The target is a bacterial protein containing a DUF4258 domain. Its binding site spans a helical patch and neighboring strands and loops, rich in arginines and aromatic side chains.

Target sequence: MSFVNNGATKPIRLSYHARGYFSRRGFTEAEVCDAIRTSPWRATRGPRWETSKEFPYNTVWNGTFYAVKRVRPIFVEEATEIVVVTVYTYFF

Starting minibinder, 85 residues: SPDERLYEALFAQMDRTEGRFLGLLNDPAGFEREAESALRSIRRSAARLRSPAKRRDVLIDAALLVEAWARQVRIPAARRRRQQQ

Here is the predicted structure of the unmutated complex.
Amino acid sequence: MSFVNNGATKPIRLSYHARGYFSRRGFTEAEVCDAIRTSPWRATRGPRWETSKEFPYNTVWNGTFYAVKRVRPIFVEEATEIVVVTVYTYFF
Amino acid sequence: SPDERLYEALFAQMDRTEGRFLGLLNDPAGFEREAESALRSIRRSAARLRSPAKRRDVLIDAALLVEAWARQVRIPAARRRRQQQ
Repeated sequence: MSFVNNGATKPIRLSYHARGYFSRRGFTEAEVCDAIRTSPWRATRGPRWETSKEFPYNTVWNGTFYAVKRVRPIFVEEATEIVVVTVYTYFF
Repeated sequence: SPDERLYEALFAQMDRTEGRFLGLLNDPAGFEREAESALRSIRRSAARLRSPAKRRDVLIDAALLVEAWARQVRIPAARRRRQQQ
């Protein structure tokens, strides 16, 4: 059983697939990295980890104004890096 | 390889499915029908992948996609209205 804090120091790489969602899902690479490095990790489906962090947003997404964005990266911890498979966002 | 091309096409299919979900944010019944249809289609296509690992990845990611969008579709209107004030 690995400790989440030790894994959080590895280089983080967003997969090509995850990078395709920056605009539509309204997250930035910096937010993804911030969430992974500063928030608790939880096991999810398969060999995947997830975490989440909320950020001020105060912007329109998909035609509606939202004050807060929650960024939820889905990632795999490899031997020498963390690979972000995809990122989901929620707006409040 | 044919396996790699199919794998990439399935992720492209998931991207198109997400695009359809954007149009269904205020239509939970429509979202549920589209999600069921998409999962069925993805499962059928994923069965053609020879790599068990690739099959597992695609099916996990499809389930996560549907789960994530279900949460957004179900966000209460009252919460959205309070955020406007």

All structures and effects here come from a prediction model, not measurement, and real binding may differ.

The binder meets the site mainly through its first and third helices. Every substitution is in the binder, and each mutant is made from and compared with the reference, meaning the best design so far. We begin with the starting design in that role.

Q: In the third helix, E67 forms a salt bridge with target R45, and Q72 hydrogen-bonds to the backbone of target F91. True or false: relative to the reference, E67D+Q72Y would favor predicted binding.

A: False; it is predicted to disfavor binding. The model cannot place this mutant confidently. Aspartate has less reach than glutamate, and tyrosine lacks glutamine's amide, so either contact could suffer.

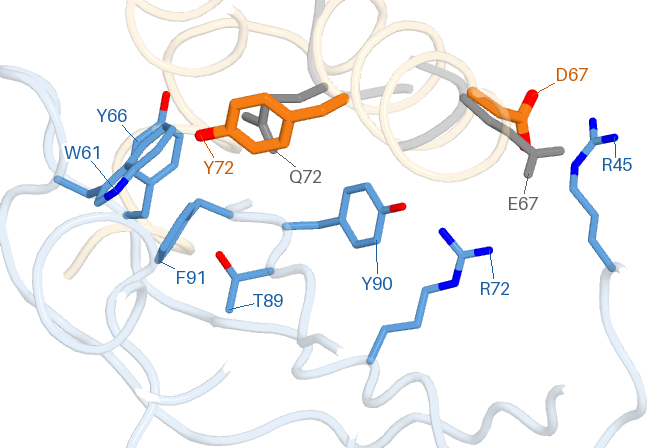
E67D+Q72Y laid onto the reference pose near target R45 and F91, with old side chains gray, new ones orange and target residues blue. Throughout, dashed lines are the polar contacts of just the one model drawn; only those that persist from model to model count as bonds in the text.

Q: Also in the third helix, D61 pairs with target R48, and A68 rests against target Y88. Does D61F+A68L leave predicted binding unchanged?

A: No, predicted binding goes down, and no reliable pose emerges. Leucine may be too large for the alanine's space, though its effect cannot be separated from the phenylalanine's.

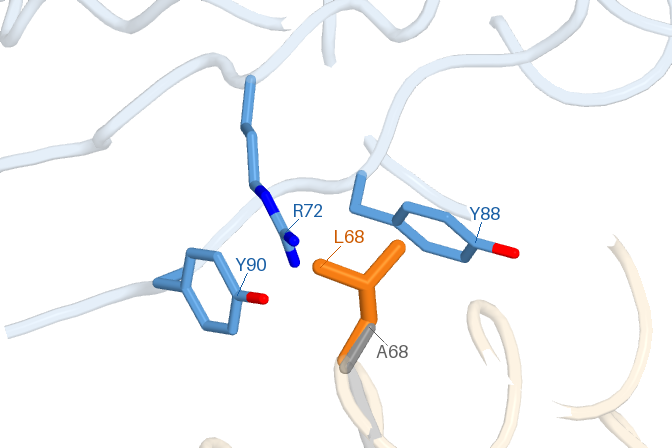
A68L laid onto the reference pose, beside target R72, Y88 and Y90.

Q: In the first helix, E18 lies against target Y21, R24 and R25, forming a salt bridge with R25. Binder L22 touches target R24, W61 and N62. Would the binder be expected to bind better or worse after E18D+L22H?

A: Worse, apparently, with an uncertain pose. A shorter acid may struggle to reach the arginine, and polar histidine may suit the tryptophan surface less well than leucine.

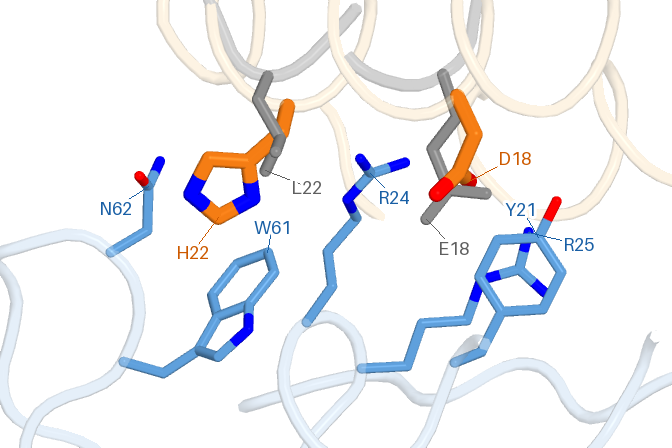
E18D+L22H laid onto the reference pose, with target Y21, R24, R25, W61 and N62.

Q: L64, in the third helix, nestles against target R45 and Y88. What would you expect L64V to do to binding strength, if anything?

A: Probably weaken it. The model finds no trustworthy arrangement. Valine is shorter and less comfortable in a helix, so it may fill this space poorly.

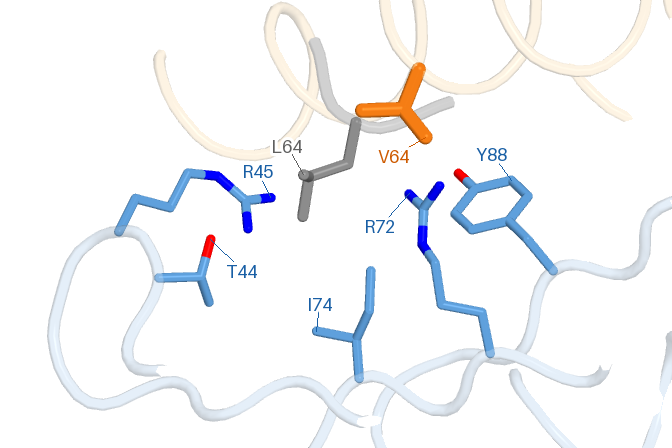
L64V among target T44, R45, R72, I74 and Y88.

Q: F11, in the first helix, leans on target H17. True or false: F11Y would improve predicted binding.

A: False; the prediction is weaker binding, without a dependable pose. The only addition is a hydroxyl, which may be awkward to accommodate here.

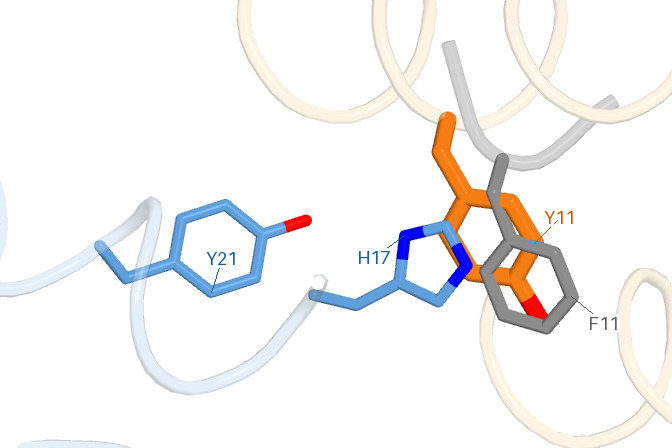
F11Y beside target H17 and Y21.

Q: In the third helix, L65 contacts target Y88 through packing and a backbone hydrogen bond. Binder R71 lies on target Y90, close to target R72. Does L65M+R71E leave predicted binding unchanged?

A: No, predicted binding goes up, and this mutant becomes the reference. M65 and E71 keep the same tyrosine contacts. Binder D61 gains a backbone hydrogen bond with target Y88, and binder Q72 now touches target W61. Removing a positive charge beside target R72 plausibly relieves repulsion, although methionine may contribute too.

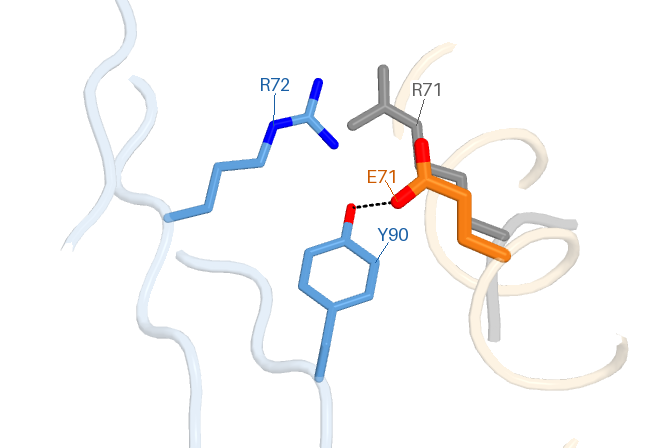
R71E next to target R72 and Y90.

Q: L22 now touches target W61 and N62, while A38, in the second helix, has no lasting target contact. Would the binder be expected to bind better or worse after L22R+A38F?

A: Much worse, and its placement becomes uncertain. Arginine brings positive charge near target R24 and R25, which could repel it. The phenylalanine might separately disturb the binder's fold.

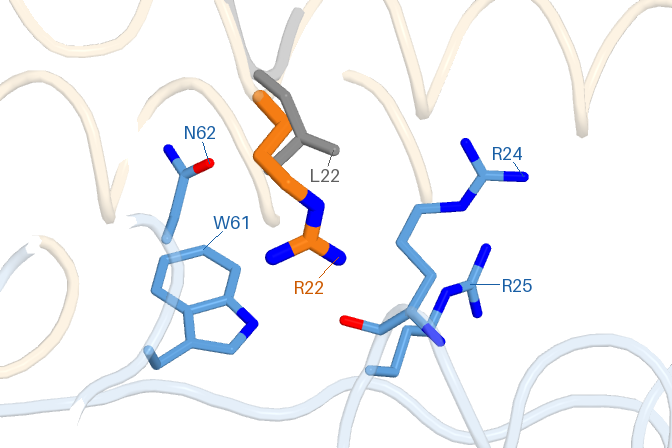
L22R laid onto the reference pose, with target R24, R25, W61 and N62.

Q: L22 sits against target W61 and N62, and binder D61 engages target R48 and Y88. What would you expect L22R+D61R to do to binding strength?

A: Probably weaken it greatly. No convincing pose appears. Both substitutions add positive charge facing an arginine-rich surface. L22R has now appeared in two large predicted losses, which makes it suspect, but never alone.

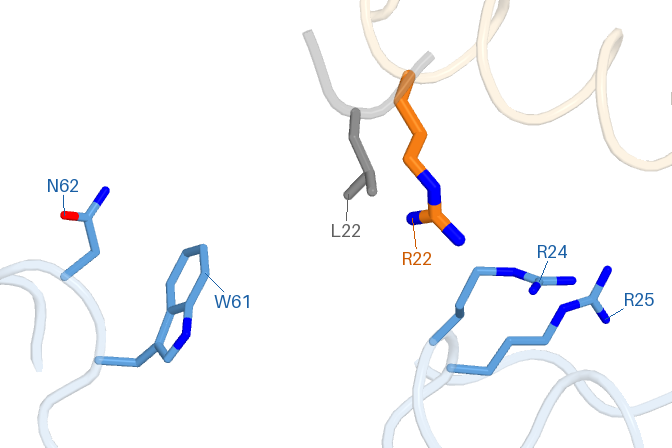
L22R near target R24, R25, W61 and N62.

Q: P76, late in the third helix, makes no consistent target contact. True or false: P76E would favor predicted binding.

A: True, by a large margin, and it joins the reference. E76 lies against target Y66 and hydrogen-bonds to it. Binder I60 picks up target R48 and binder I75 picks up target Y90, while binder D61 and L64 lose their contacts with target Y88. Glutamate probably helps both by engaging the tyrosine and by replacing a proline, which interrupts a helix's backbone hydrogen bonding.

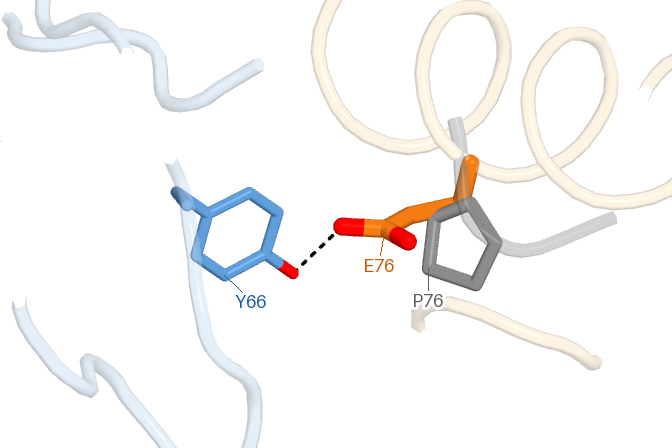
P76E beside target Y66.

Q: G19, in the first helix, just grazes target R24. Does G19D leave predicted binding unchanged?

A: Yes, essentially, so the reference stays. D19 does form a salt bridge with target R24. Binder D15 already pairs with that arginine, so another acid may add little once the cost of shedding water is paid.

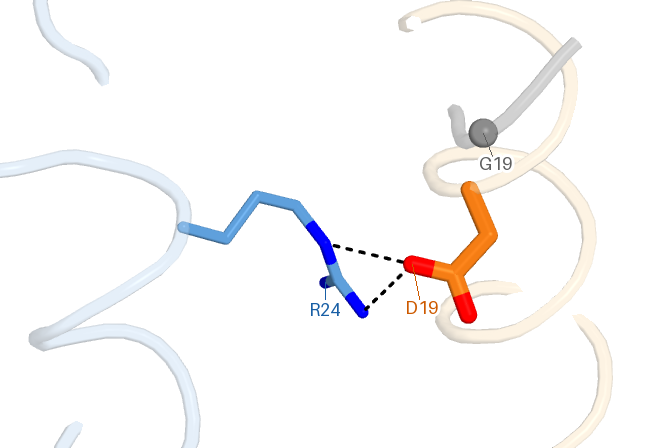
G19D beside target R24.

Q: F11 rests on target H17, and binder E67 pairs with target R45. Would the binder be expected to bind better or worse after F11Y+E67F?

A: Far worse. Y11 still touches the histidine, but F67 finds no steady partner. Binder D57 and I60 lose target R48, and binder A63 loses target R45. The missing salt bridge may loosen this stretch of helix, though F11Y was also unfavorable alone.

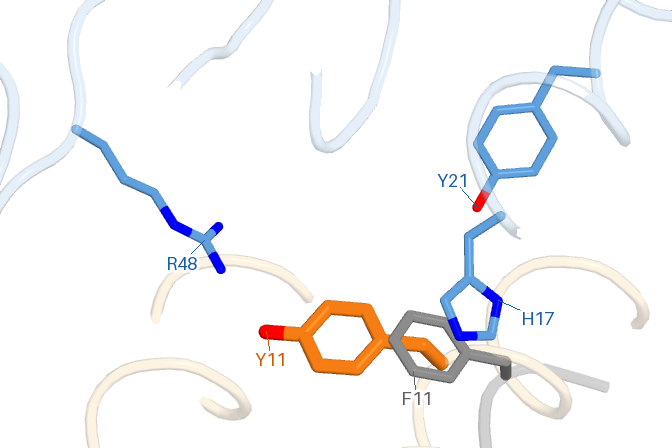
F11Y with target H17, Y21 and R48.

Q: E8, in the first helix, hydrogen-bonds to target H17, and binder A68 fits against target Y88 and Y90. What would you expect E8Y+A68M to do to binding strength?

A: Probably weaken it sharply. Y8 touches the histidine without the hydrogen bond, and M68 still meets both tyrosines. The lost bond, crowding by methionine, or both could be responsible.

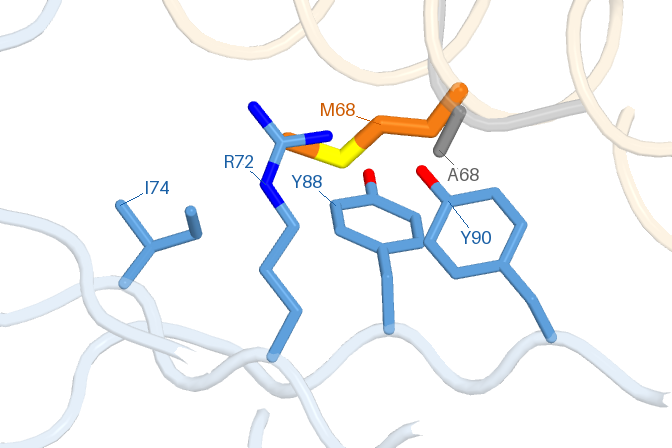
A68M among target R72, I74, Y88 and Y90.

Q: D61 holds a salt bridge with target R48. True or false: D61H would favor predicted binding.

A: False; predicted binding is about the same, and the substitution is not kept. H61 settles against target V85 and T86, and binder L64 regains target Y88. This salt bridge seems replaceable, perhaps because the new packing compensates.

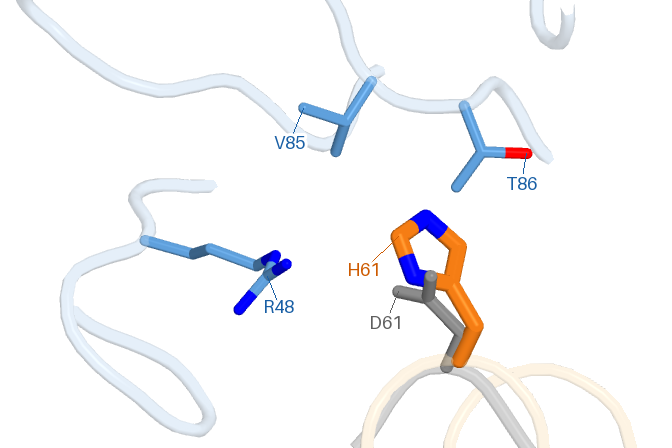
D61H with target R48, V85 and T86.

Q: A68 lies against target Y88 and Y90. Does A68I leave predicted binding unchanged?

A: No, predicted binding drops steeply. I68 touches both tyrosines, but binder I60 loses target R48, and binder A63 and L64 lose target R45. New contacts from binder D15 to target Y21 and binder L22 to target R24 do not make up for it. A bulkier side chain probably props the third helix away from the target, which also fits the mutants carrying leucine or methionine here.

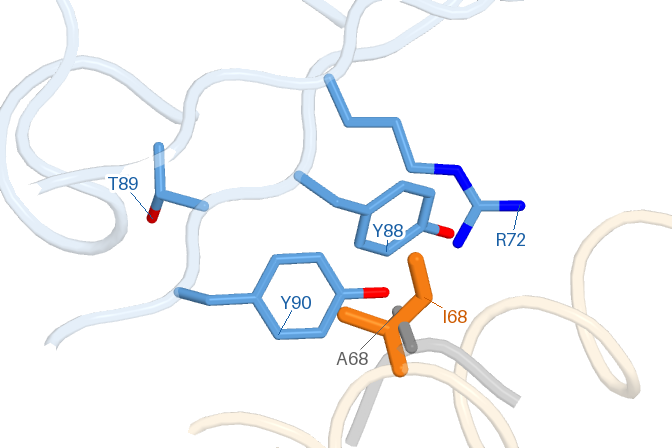
A68I among target R72, Y88, T89 and Y90.

Q: M14, in the first helix, has no steady target contact, and binder D61 pairs with target R48. Would the binder be expected to bind better or worse after M14L+D61E?

A: Better, and both substitutions enter the reference. L14 makes no steady target contact either. E61 trades the salt bridge for hydrogen bonds to target H17 and Y88 and packing against target T86. Binder D15 and E18 gain contacts with target Y21, and binder L22 with target R24, while binder A63 loses target R45. Glutamate's extra reach is a plausible explanation, but leucine may also help from within the binder.

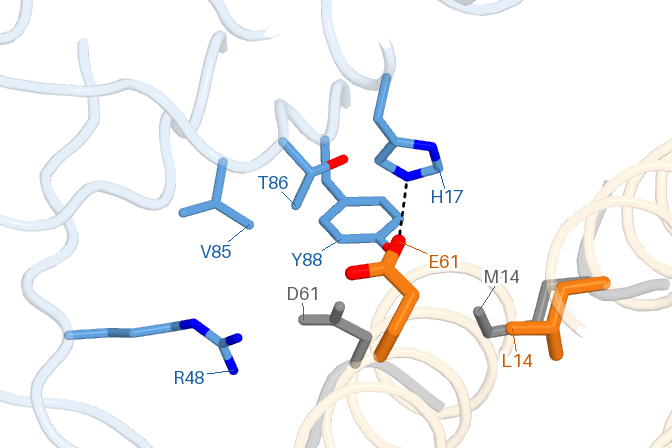
M14L+D61E with target H17, R48, V85, T86 and Y88.

Q: D15 hydrogen-bonds to target Y21 and holds target R24 through a salt bridge and a backbone hydrogen bond. Binder R79, in the third helix, lies on target Y66 and hydrogen-bonds to the backbone of target F65. What would you expect D15P+R79Q to do to binding strength?

A: Probably weaken it. P15 touches target Y21 and keeps the backbone bond, but loses aspartate's polar contacts. Q79 only brushes target Y66, F91 and F92. Binder E18 and L22 slip off target R24, although E18 gains a hydrogen bond to target Y21 and binder A63 regains target R45. Lost polar contacts at either position, or strain from proline, could explain the result.

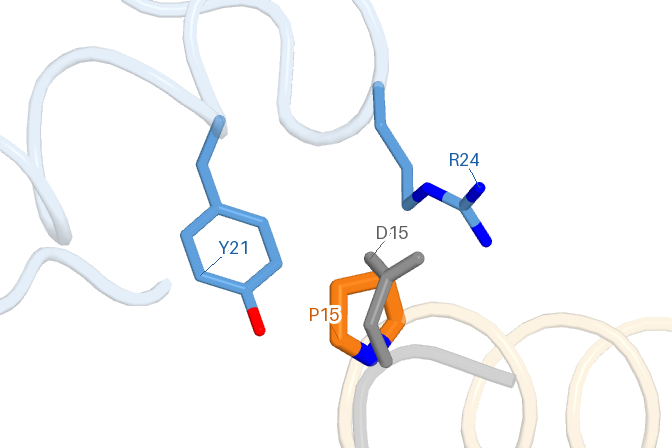
D15P beside target Y21 and R24.

Q: G19 scarcely reaches target R24, while binder R79 engages target Y66 and the backbone of target F65. True or false: G19Q+R79W would favor predicted binding.

A: False; it is predicted to disfavor binding strongly. Q19 lies against target R24, but binder D15 loses its hydrogen bond to target Y21 and its backbone bond with that arginine. W79 makes no lasting contact. Glutamine may disturb the neighboring aspartate, and tryptophan seems unable to take over arginine's role.

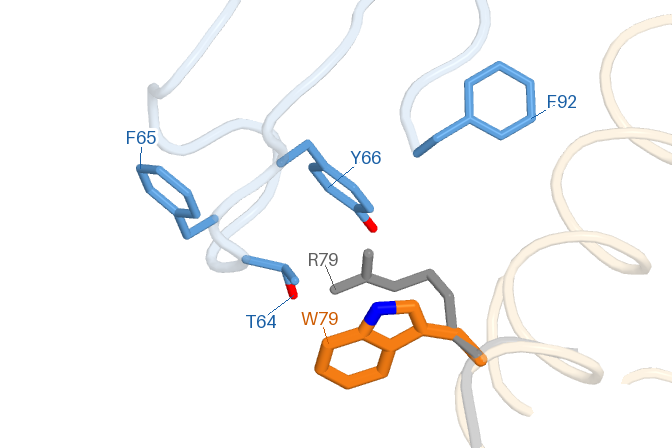
R79W near target T64, F65, Y66 and F92.

The best design overall carries M14L+D61E+L65M+R71E+P76E. It has a confidently modelled interface and is predicted to bind far better than the start.

Final sequence: SPDERLYEALFAQLDRTEGRFLGLLNDPAGFEREAESALRSIRRSAARLRSPAKRRDVLIEAALMVEAWAEQVRIEAARRRRQQQ

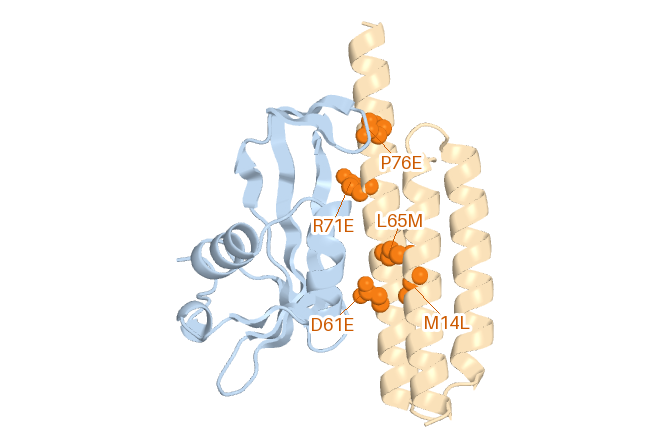
The final complex, with the target pale blue, the binder pale orange and side chains that differ from the start as orange spheres.

So what does this target want? The predictions favor acids facing its arginines, with close packing on its aromatic rings. In the binder's first helix, D15 and E18 engage target Y21 and R24, with E18 also reaching target R25. Binder F11 covers target H17, and binder L22, L25 and W69 gather around target W61.

Along the third helix, binder D57 and E67 pair with target R48 and R45. The predictions favor leucine over valine at binder position 64, and small alanine at 68, against target Y88 and Y90. Binder Q72 and R79 supply hydrogen bonds to the target's backbone. The clearest single gain comes from glutamate replacing proline at 76, beside target Y66. Binder E61, M65 and E71 belong to favorable pairs, so their individual shares are unknown.

The predictions argue against bulk at binder position 68, tyrosine at 11 and, less directly, positive charge near the target's arginines or giving up the polar contacts at 15, 67 and 79. They do not reward every salt bridge: adding one at 19 or exchanging one for packing at 61 leaves expected binding about the same.